The target is holo-[acyl-carrier-protein] synthase from Halanaerobium.

Target sequence: MIIGTGVDIVKNNRIKVLIQKYEAHFLEKVYTKAEISYCQAKKDYAASFAARFAAKEAVLKALGTGMRNNSWQEIEILNNQLGKPEISLFGKTKTRATELKISNIFLSIAHEKEYSIAQVIMEGVK

Starting minibinder sequence: MSPEELYARSERAVDGHHPAVEEVRRLYHAGKLTRAQAERKVDDVVIDIGFVKEPEQVDVIQEIVRRRVFN

Predicted structure:
Amino acid sequence: MIIGTGVDIVKNNRIKVLIQKYEAHFLEKVYTKAEISYCQAKKDYAASFAARFAAKEAVLKALGTGMRNNSWQEIEILNNQLGKPEISLFGKTKTRATELKISNIFLSIAHEKEYSIAQVIMEGVK
Amino acid sequence: MSPEELYARSERAVDGHHPAVEEVRRLYHAGKLTRAQAERKVDDVVIDIGFVKEPEQVDVIQEIVRRRVFN
Repeated sequence: MIIGTGVDIVKNNRIKVLIQKYEAHFLEKVYTKAEISYCQAKKDYAASFAARFAAKEAVLKALGTGMRNNSWQEIEILNNQLGKPEISLFGKTKTRATELKISNIFLSIAHEKEYSIAQVIMEGVK
Repeated sequence: MSPEELYARSERAVDGHHPAVEEVRRLYHAGKLTRAQAERKVDDVVIDIGFVKEPEQVDVIQEIVRRRVFN
């Protein structure tokens, strides 16, 4: 049974400007150390970061939580060995998912030169 | 977009976050934040506003927030 869904679209340049201006302050506010290490190694690092930002936003929308929560670090998106992005939840965000009886989280990411989009579907029991 | 429209849109964006800006201003002028602490909180506010606005607005938003906090 679908418990929640979320979608978010992000201009890659919005993230790029914030990275250029605030560097570690922005990155460490939003991303885990693992995400930073992974994305910084990419030639198009801004798109890689923007895709993960969109995924975090989509998770929060699917959970029905406020965007002003300090949940960014509690949502981690890393690619598995096949290159498929996977979501890990931690802290209060994980607790909220457990309270909602979410059993599976599905993520799809796409990006182009200007935009990144992420869709999240959360499955569970009523 | 003209410089005038860019500024007007940025000012509206800052106005939409007035409680956050005013809180930093209040704490700073009450002596509860050092300048360095207030600068960091200003950066957090600008980043939060910047998530939802056009990239070219970020520097203008920063200028407006800084002026409102420190004046």

All structures and binding outcomes here are predictions from modeled interfaces, not measurements.

## Mutant 1: position 43

The first swap takes binder aspartate 43, which rests against target Tyr22, to leucine. It is predicted to be damaging, and the starting sequence remains the working design. The mutant cannot be placed reliably on the target, so no new contacts explain the loss.

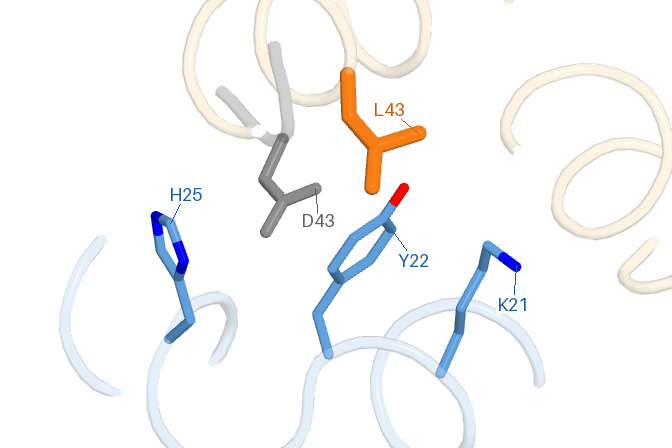
Aspartate 43 to leucine, overlaid on the earlier pose, with the old side chain gray, the new one orange, and target Lys21, Tyr22 and His25 blue. Here and below, any dashes link polar atoms that lie close in one sampled model; the text goes by what most predictions agree on, which may be fewer bonds.

## Mutant 2: position 52

Valine 52, at the end of the binder's second helix, only grazes target Arg14 and changes to tyrosine. Predicted binding is stronger, and this becomes the working design. Tyr52 lies against target Glu57 and hydrogen bonds to it. Elsewhere, binder Lys53 gains a backbone hydrogen bond to target Arg14, and binder Val58 meets target Leu18. The long, hydroxyl-tipped side chain probably reaches a partner that valine cannot.

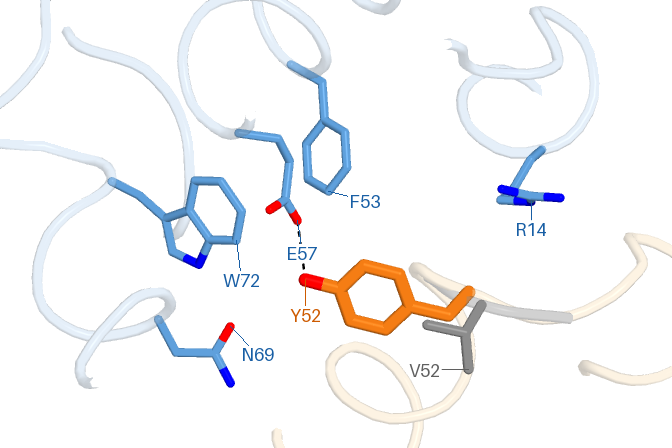
Valine 52 to tyrosine, near target Arg14, Phe53, Glu57 and Trp72.

## Mutant 3: position 62

In the binder's third helix, glutamine 62 changes to tyrosine. The glutamine leans on target Lys21 and hydrogen bonds to it. The swap is predicted to impair binding and is dropped. Tyr62 keeps the contact without the bond, and its large ring may fit this spot poorly.

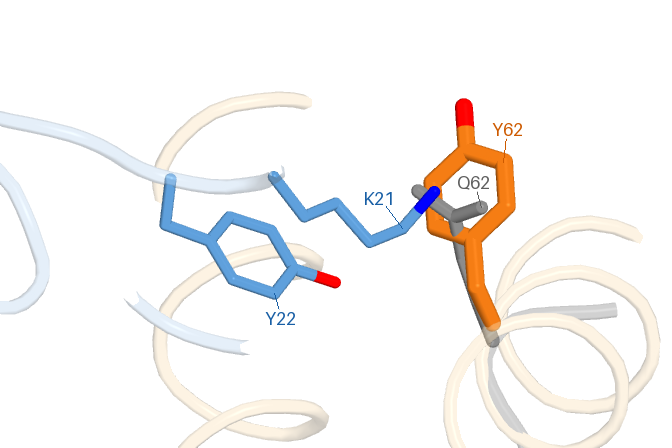
Glutamine 62 to tyrosine, beside target Lys21 and Tyr22.

## Mutant 4: positions 47 and 58

Binder isoleucine 47 changes to tryptophan and valine 58 to serine. The isoleucine nestles among target Tyr22, Phe26 and Lys29, and the valine among target Val17, Leu18 and Lys21. Predicted binding is far weaker, so neither swap is kept. No dependable bound arrangement emerges. Tryptophan may crowd one nonpolar patch and serine may leave the other uncovered, but their effects cannot be separated.

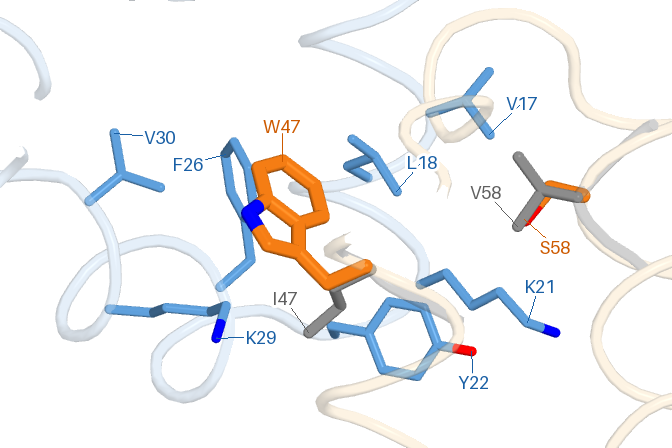
Isoleucine 47 to tryptophan and valine 58 to serine, overlaid on the earlier pose near target Val17, Leu18, Tyr22 and Phe26.

## Mutant 5: positions 40 and 44

This mutant takes binder arginine 40 to threonine and aspartate 44 to histidine. The arginine brushes target His25, while the aspartate hydrogen bonds to it. The pair is predicted to be severely damaging and is set aside. The binder's placement is uncertain, though losing the carboxylate that engages His25 is a plausible contributor.

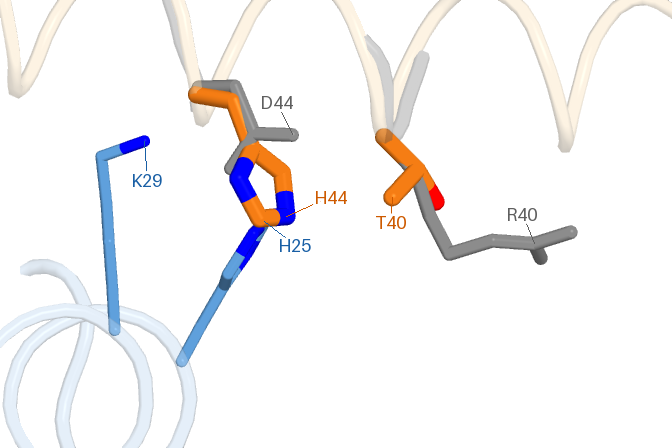
Arginine 40 to threonine and aspartate 44 to histidine, overlaid on the earlier pose near target His25 and Lys29.

## Mutant 6: positions 52 and 55

Binder tyrosine 52, hydrogen bonded to target Glu57, changes to glutamate, and binder proline 55, which sits on target Asn13 and Val17, to glutamine. Predicted binding weakens, and the working design stands. Gln55 hydrogen bonds to Asn13, but Glu52 only skims target Arg14, and binder Glu54 loses its salt bridge to target Lys11. An acid may be unwelcome near Glu57, although either swap could be responsible.

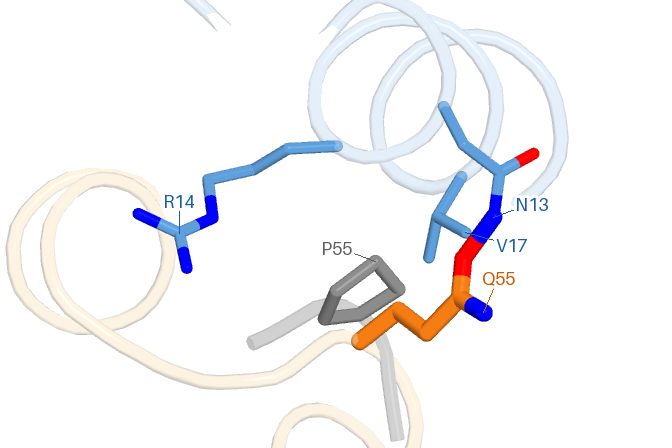
Proline 55 to glutamine, near target Asn13, Arg14 and Val17.

## Mutant 7: positions 48 and 51

The binder swaps are aspartate 48 to proline and phenylalanine 51 to glutamate. The aspartate forms a salt bridge with target Lys29, and the phenylalanine fills a pocket of target Leu18, Phe26, Val30, Phe53 and Trp72. Together they are predicted to impair binding greatly and are discarded. The modeled complex is unreliable. Proline may disrupt the helix, and burying a charge in a hydrophobic pocket is probably costly.

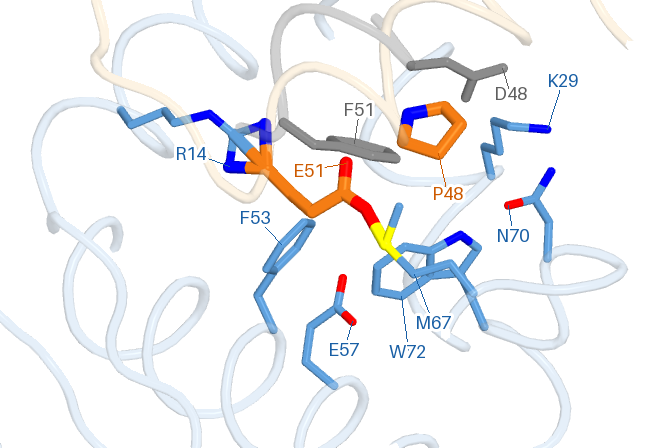
Aspartate 48 to proline and phenylalanine 51 to glutamate, with target Arg14, Lys29, Phe53 and Trp72.

## Mutant 8: position 40

Binder arginine 40, in faint contact with target His25, changes to glutamate. The swap is predicted to be tolerated, with binding about level, and the working design keeps arginine. Glu40 engages His25 just as lightly, which may be why reversing the charge matters little. Binder Tyr52 gains a hydrogen bond to target Arg68 without evident benefit.

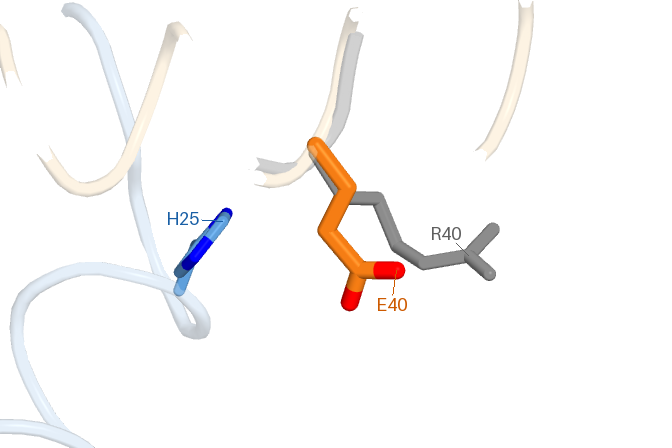
Arginine 40 to glutamate, beside target His25.

## Mutant 9: position 62

Binder glutamine 62, hydrogen bonded to target Lys21, changes to phenylalanine. Predicted binding is weaker, so glutamine stays. Phe62 touches Lys21 but cannot make that bond. The parallel with tyrosine suggests that a six-membered ring suits this site poorly, with or without a hydroxyl.

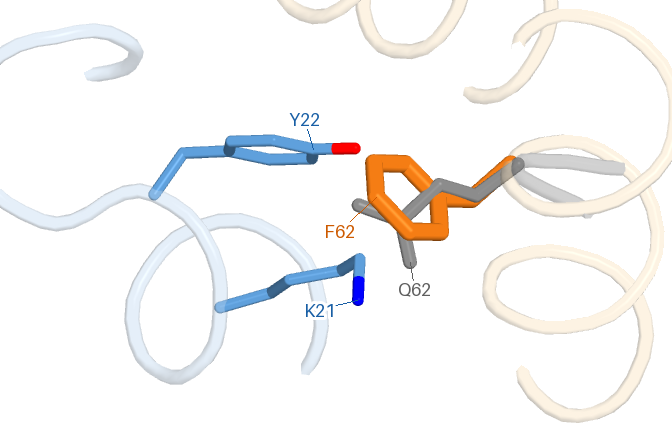
Glutamine 62 to phenylalanine, beside target Lys21 and Tyr22.

## Mutant 10: positions 53 and 58

Lysine 53, in a binder loop, changes to arginine, and binder valine 58 to glutamate. The lysine makes a backbone hydrogen bond to target Arg14, and the valine covers target Val17, Leu18 and Lys21. The mutant is predicted to be damaging and is not kept. Arg53 loses the backbone bond, while Glu58 hydrogen bonds to target Tyr22 but leaves Val17 and Leu18. The new bond probably cannot repay those losses.

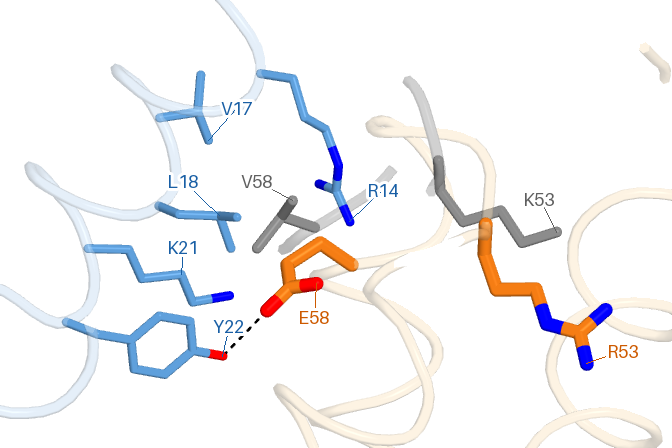
Lysine 53 to arginine and valine 58 to glutamate, near target Arg14, Val17, Leu18, Lys21 and Tyr22.

## Mutant 11: positions 43 and 44

Binder aspartate 43 changes to glutamine and aspartate 44 to glutamate. The first lies against target Tyr22 and His25, and the second hydrogen bonds to His25. Predicted binding is much weaker, and both aspartates remain. With no trustworthy pose, a need for short acidic side chains here is only a possibility.

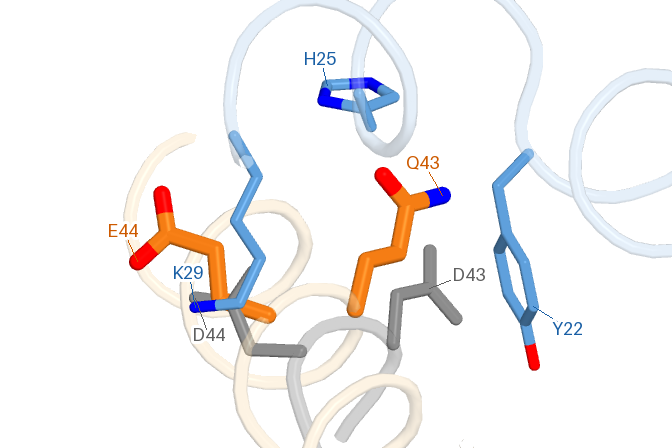
Aspartate 43 to glutamine and aspartate 44 to glutamate, overlaid on the earlier pose near target Tyr22, His25 and Lys29.

## Mutant 12: positions 48 and 55

Binder aspartate 48, paired with target Lys29, changes to threonine, and binder proline 55, against target Asn13 and Val17, to leucine. The combination is predicted to impair binding and is dropped. Thr48 touches target Asn69 in place of the salt bridge, Leu55 meets target Arg14 and Val17, and binder Glu54 loses its bridge to target Lys11. The missing charge pairs are a likely cause, but neither swap is isolated.

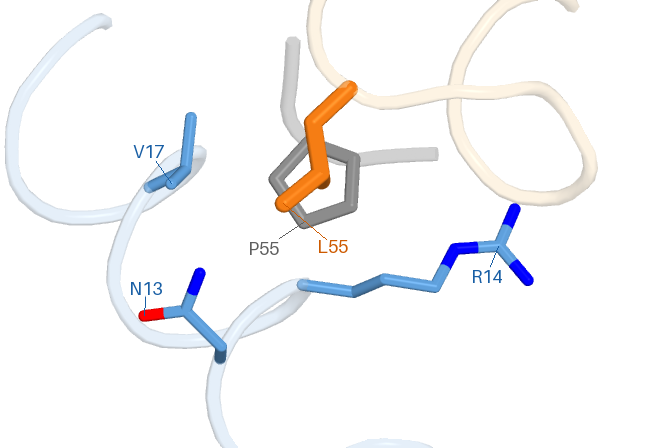
Proline 55 to leucine, near target Asn13, Arg14 and Val17.

## Mutant 13: positions 40 and 43

Here binder arginine 40 changes to leucine and aspartate 43 to valine. The arginine grazes target His25, and the aspartate contacts target Tyr22 and His25. Predicted binding is weaker, leaving the working design unchanged. Both new residues keep those contacts, which therefore explain little. Farther away, binder Tyr52 loses its packing against target Glu57, while binder Gln62 gains a hydrogen bond to Tyr22.

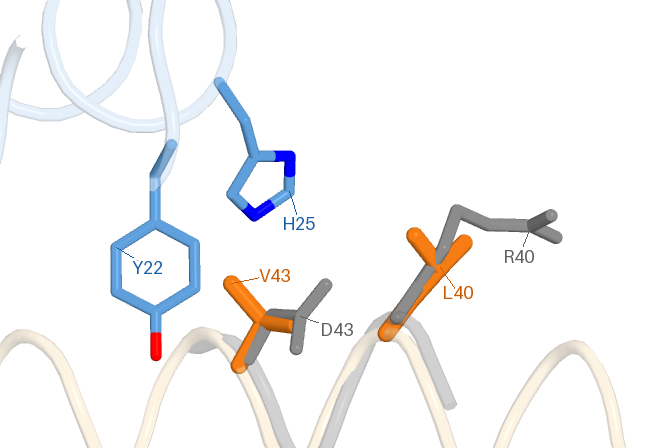
Arginine 40 to leucine and aspartate 43 to valine, beside target Tyr22 and His25.

## Mutant 14: positions 43 and 58

Binder aspartate 43, against target Tyr22 and His25, changes to alanine, and binder valine 58, among target Val17, Leu18 and Lys21, to isoleucine. The pair is predicted to be highly damaging and is left behind. The binder finds no convincing placement. Removing the aspartate fits the other losses at 43, though isoleucine's extra bulk could also contribute.

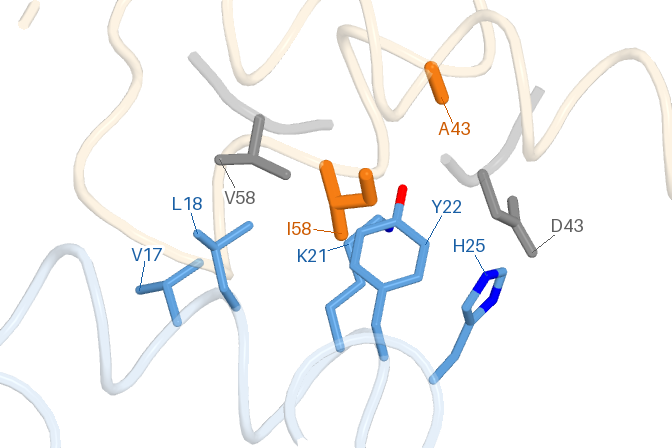
Aspartate 43 to alanine and valine 58 to isoleucine, overlaid on the earlier pose near target Val17, Leu18, Tyr22 and His25.

## Mutant 15: position 43

Binder aspartate 43, the neighbor of target Tyr22 and His25, changes to phenylalanine. Predicted binding weakens sharply, so the aspartate is retained. No reliable contacts can be read. Since leucine alone also weakens predicted binding, this position probably prefers a small, acidic residue to added hydrophobic bulk.

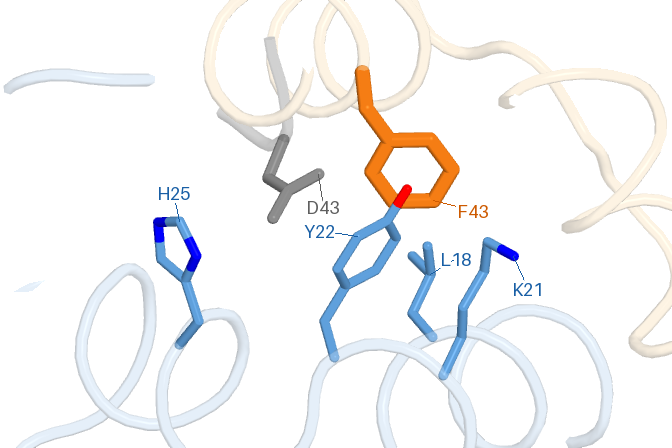
Aspartate 43 to phenylalanine, overlaid on the earlier pose near target Leu18, Lys21, Tyr22 and His25.

## Mutant 16: position 52

Binder tyrosine 52, which touches and hydrogen bonds to target Glu57, changes to methionine. This is predicted to impair binding, and tyrosine stays. Met52 loses Glu57 and only brushes target Arg14, as valine and glutamate do. Length alone seems insufficient without the ring and its hydroxyl.

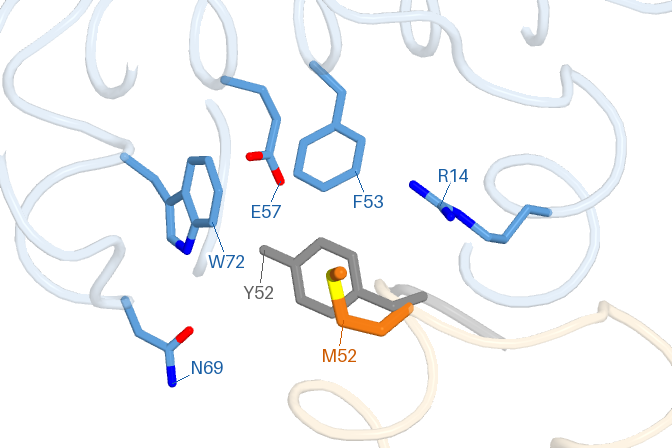
Tyrosine 52 to methionine, near target Arg14, Phe53, Glu57 and Trp72.

## Mutant 17: positions 53 and 62

Binder lysine 53, with its backbone bond to target Arg14, changes to serine, and binder glutamine 62, bonded to target Lys21, to histidine. The pair is predicted to be advantageous and enters the working design. Ser53 preserves the backbone bond, while His62 touches and hydrogen bonds to both target Lys21 and Tyr22. A compact polar ring may fit better than the larger ones, but serine could share the credit.

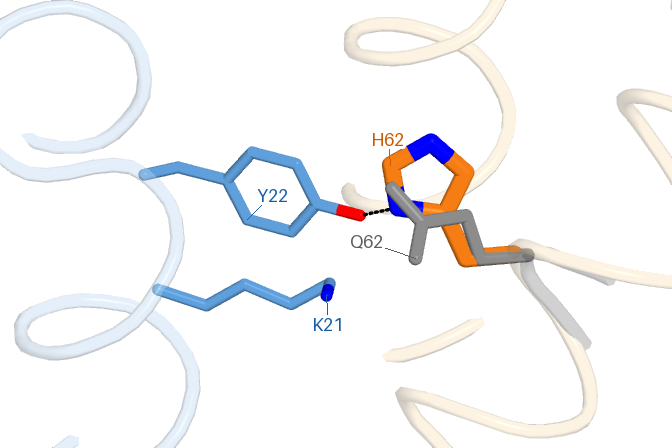
Glutamine 62 to histidine, beside target Lys21 and Tyr22.

## Mutant 18: position 40

Binder arginine 40, now resting on target His25, changes to tyrosine. The swap is predicted to improve binding and is carried forward. Tyr40 both lies against His25 and hydrogen bonds to it, a combination that arginine, glutamate and leucine lack and a likely source of the gain. Binder Asp44 also picks up a salt bridge to target Lys29.

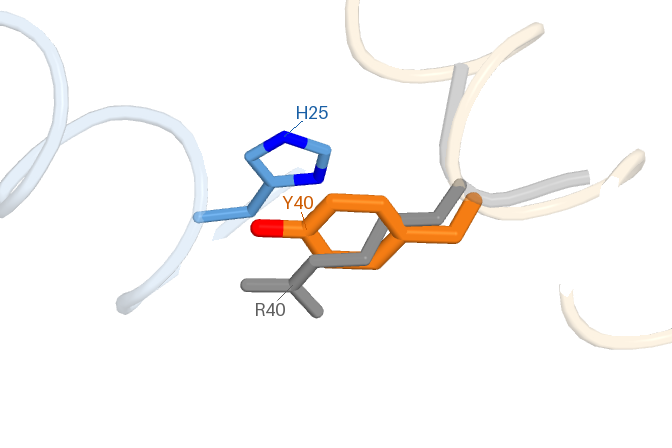
Arginine 40 to tyrosine, beside target His25.

## Mutant 19: positions 51 and 62

Binder phenylalanine 51 changes to leucine and histidine 62 to alanine. The phenylalanine contacts target Phe26, Lys29, Val30, Phe53 and Trp72, with a backbone bond to target Arg14. The histidine touches target Lys21 and hydrogen bonds to target Tyr22. Predicted binding is stronger, and both swaps join the working design.

Leu51 keeps the backbone bond and stays in the pocket, trading Lys29 and Val30 for target Leu18, while binder Tyr52 now meets target Phe53. Ala62 scarcely reaches the target, so hydrogen bonds there appear dispensable. Leucine may fit the pocket more comfortably, but neither swap is tested alone.

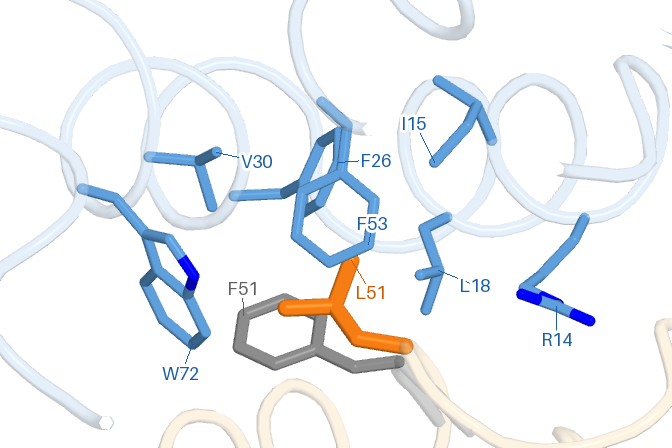
Phenylalanine 51 to leucine, among target Leu18, Phe26, Val30, Phe53 and Trp72.

## What the predictions favor

Mutant 19 is the best design overall, with far stronger predicted binding than the start. It carries Tyr40, Leu51, Tyr52, Ser53 and Ala62.

Final sequence: MSPEELYARSERAVDGHHPAVEEVRRLYHAGKLTRAQAEYKVDDVVIDIGLYSEPEQVDVIAEIVRRRVFN

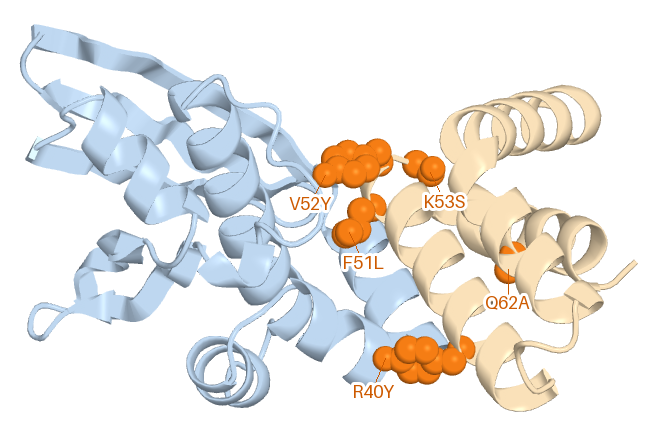
The final complex, with the target pale blue, the binder pale orange and side chains that differ from the start as orange spheres.

The predictions favor a nonpolar center, with binder Val46, Ile47, Leu51 and Val58 covering target Val17, Leu18, Tyr22, Phe26, Phe53 and Trp72. The clearest single gains are tyrosines at binder positions 40 and 52, which hydrogen bond to target His25 and Glu57, respectively.

Around that center, they favor acids facing the target's lysines: binder Asp44 and Asp48 with Lys29, binder Glu54 with Lys11, and binder Asp59 with Lys21. Binder Asp43 is worth keeping even though its contacts do not show why, as are binder Pro55 and the backbone bonds to target Arg14.

Single swaps argue against large hydrophobic residues at binder position 43, methionine at 52, and phenylalanine or tyrosine at 62, where histidine and alanine both appear in favored mutants. Paired swaps argue, less specifically, against tryptophan at 47, proline at 48, charge at 51, polar residues at 58, and replacing the aspartates at 44 and 48.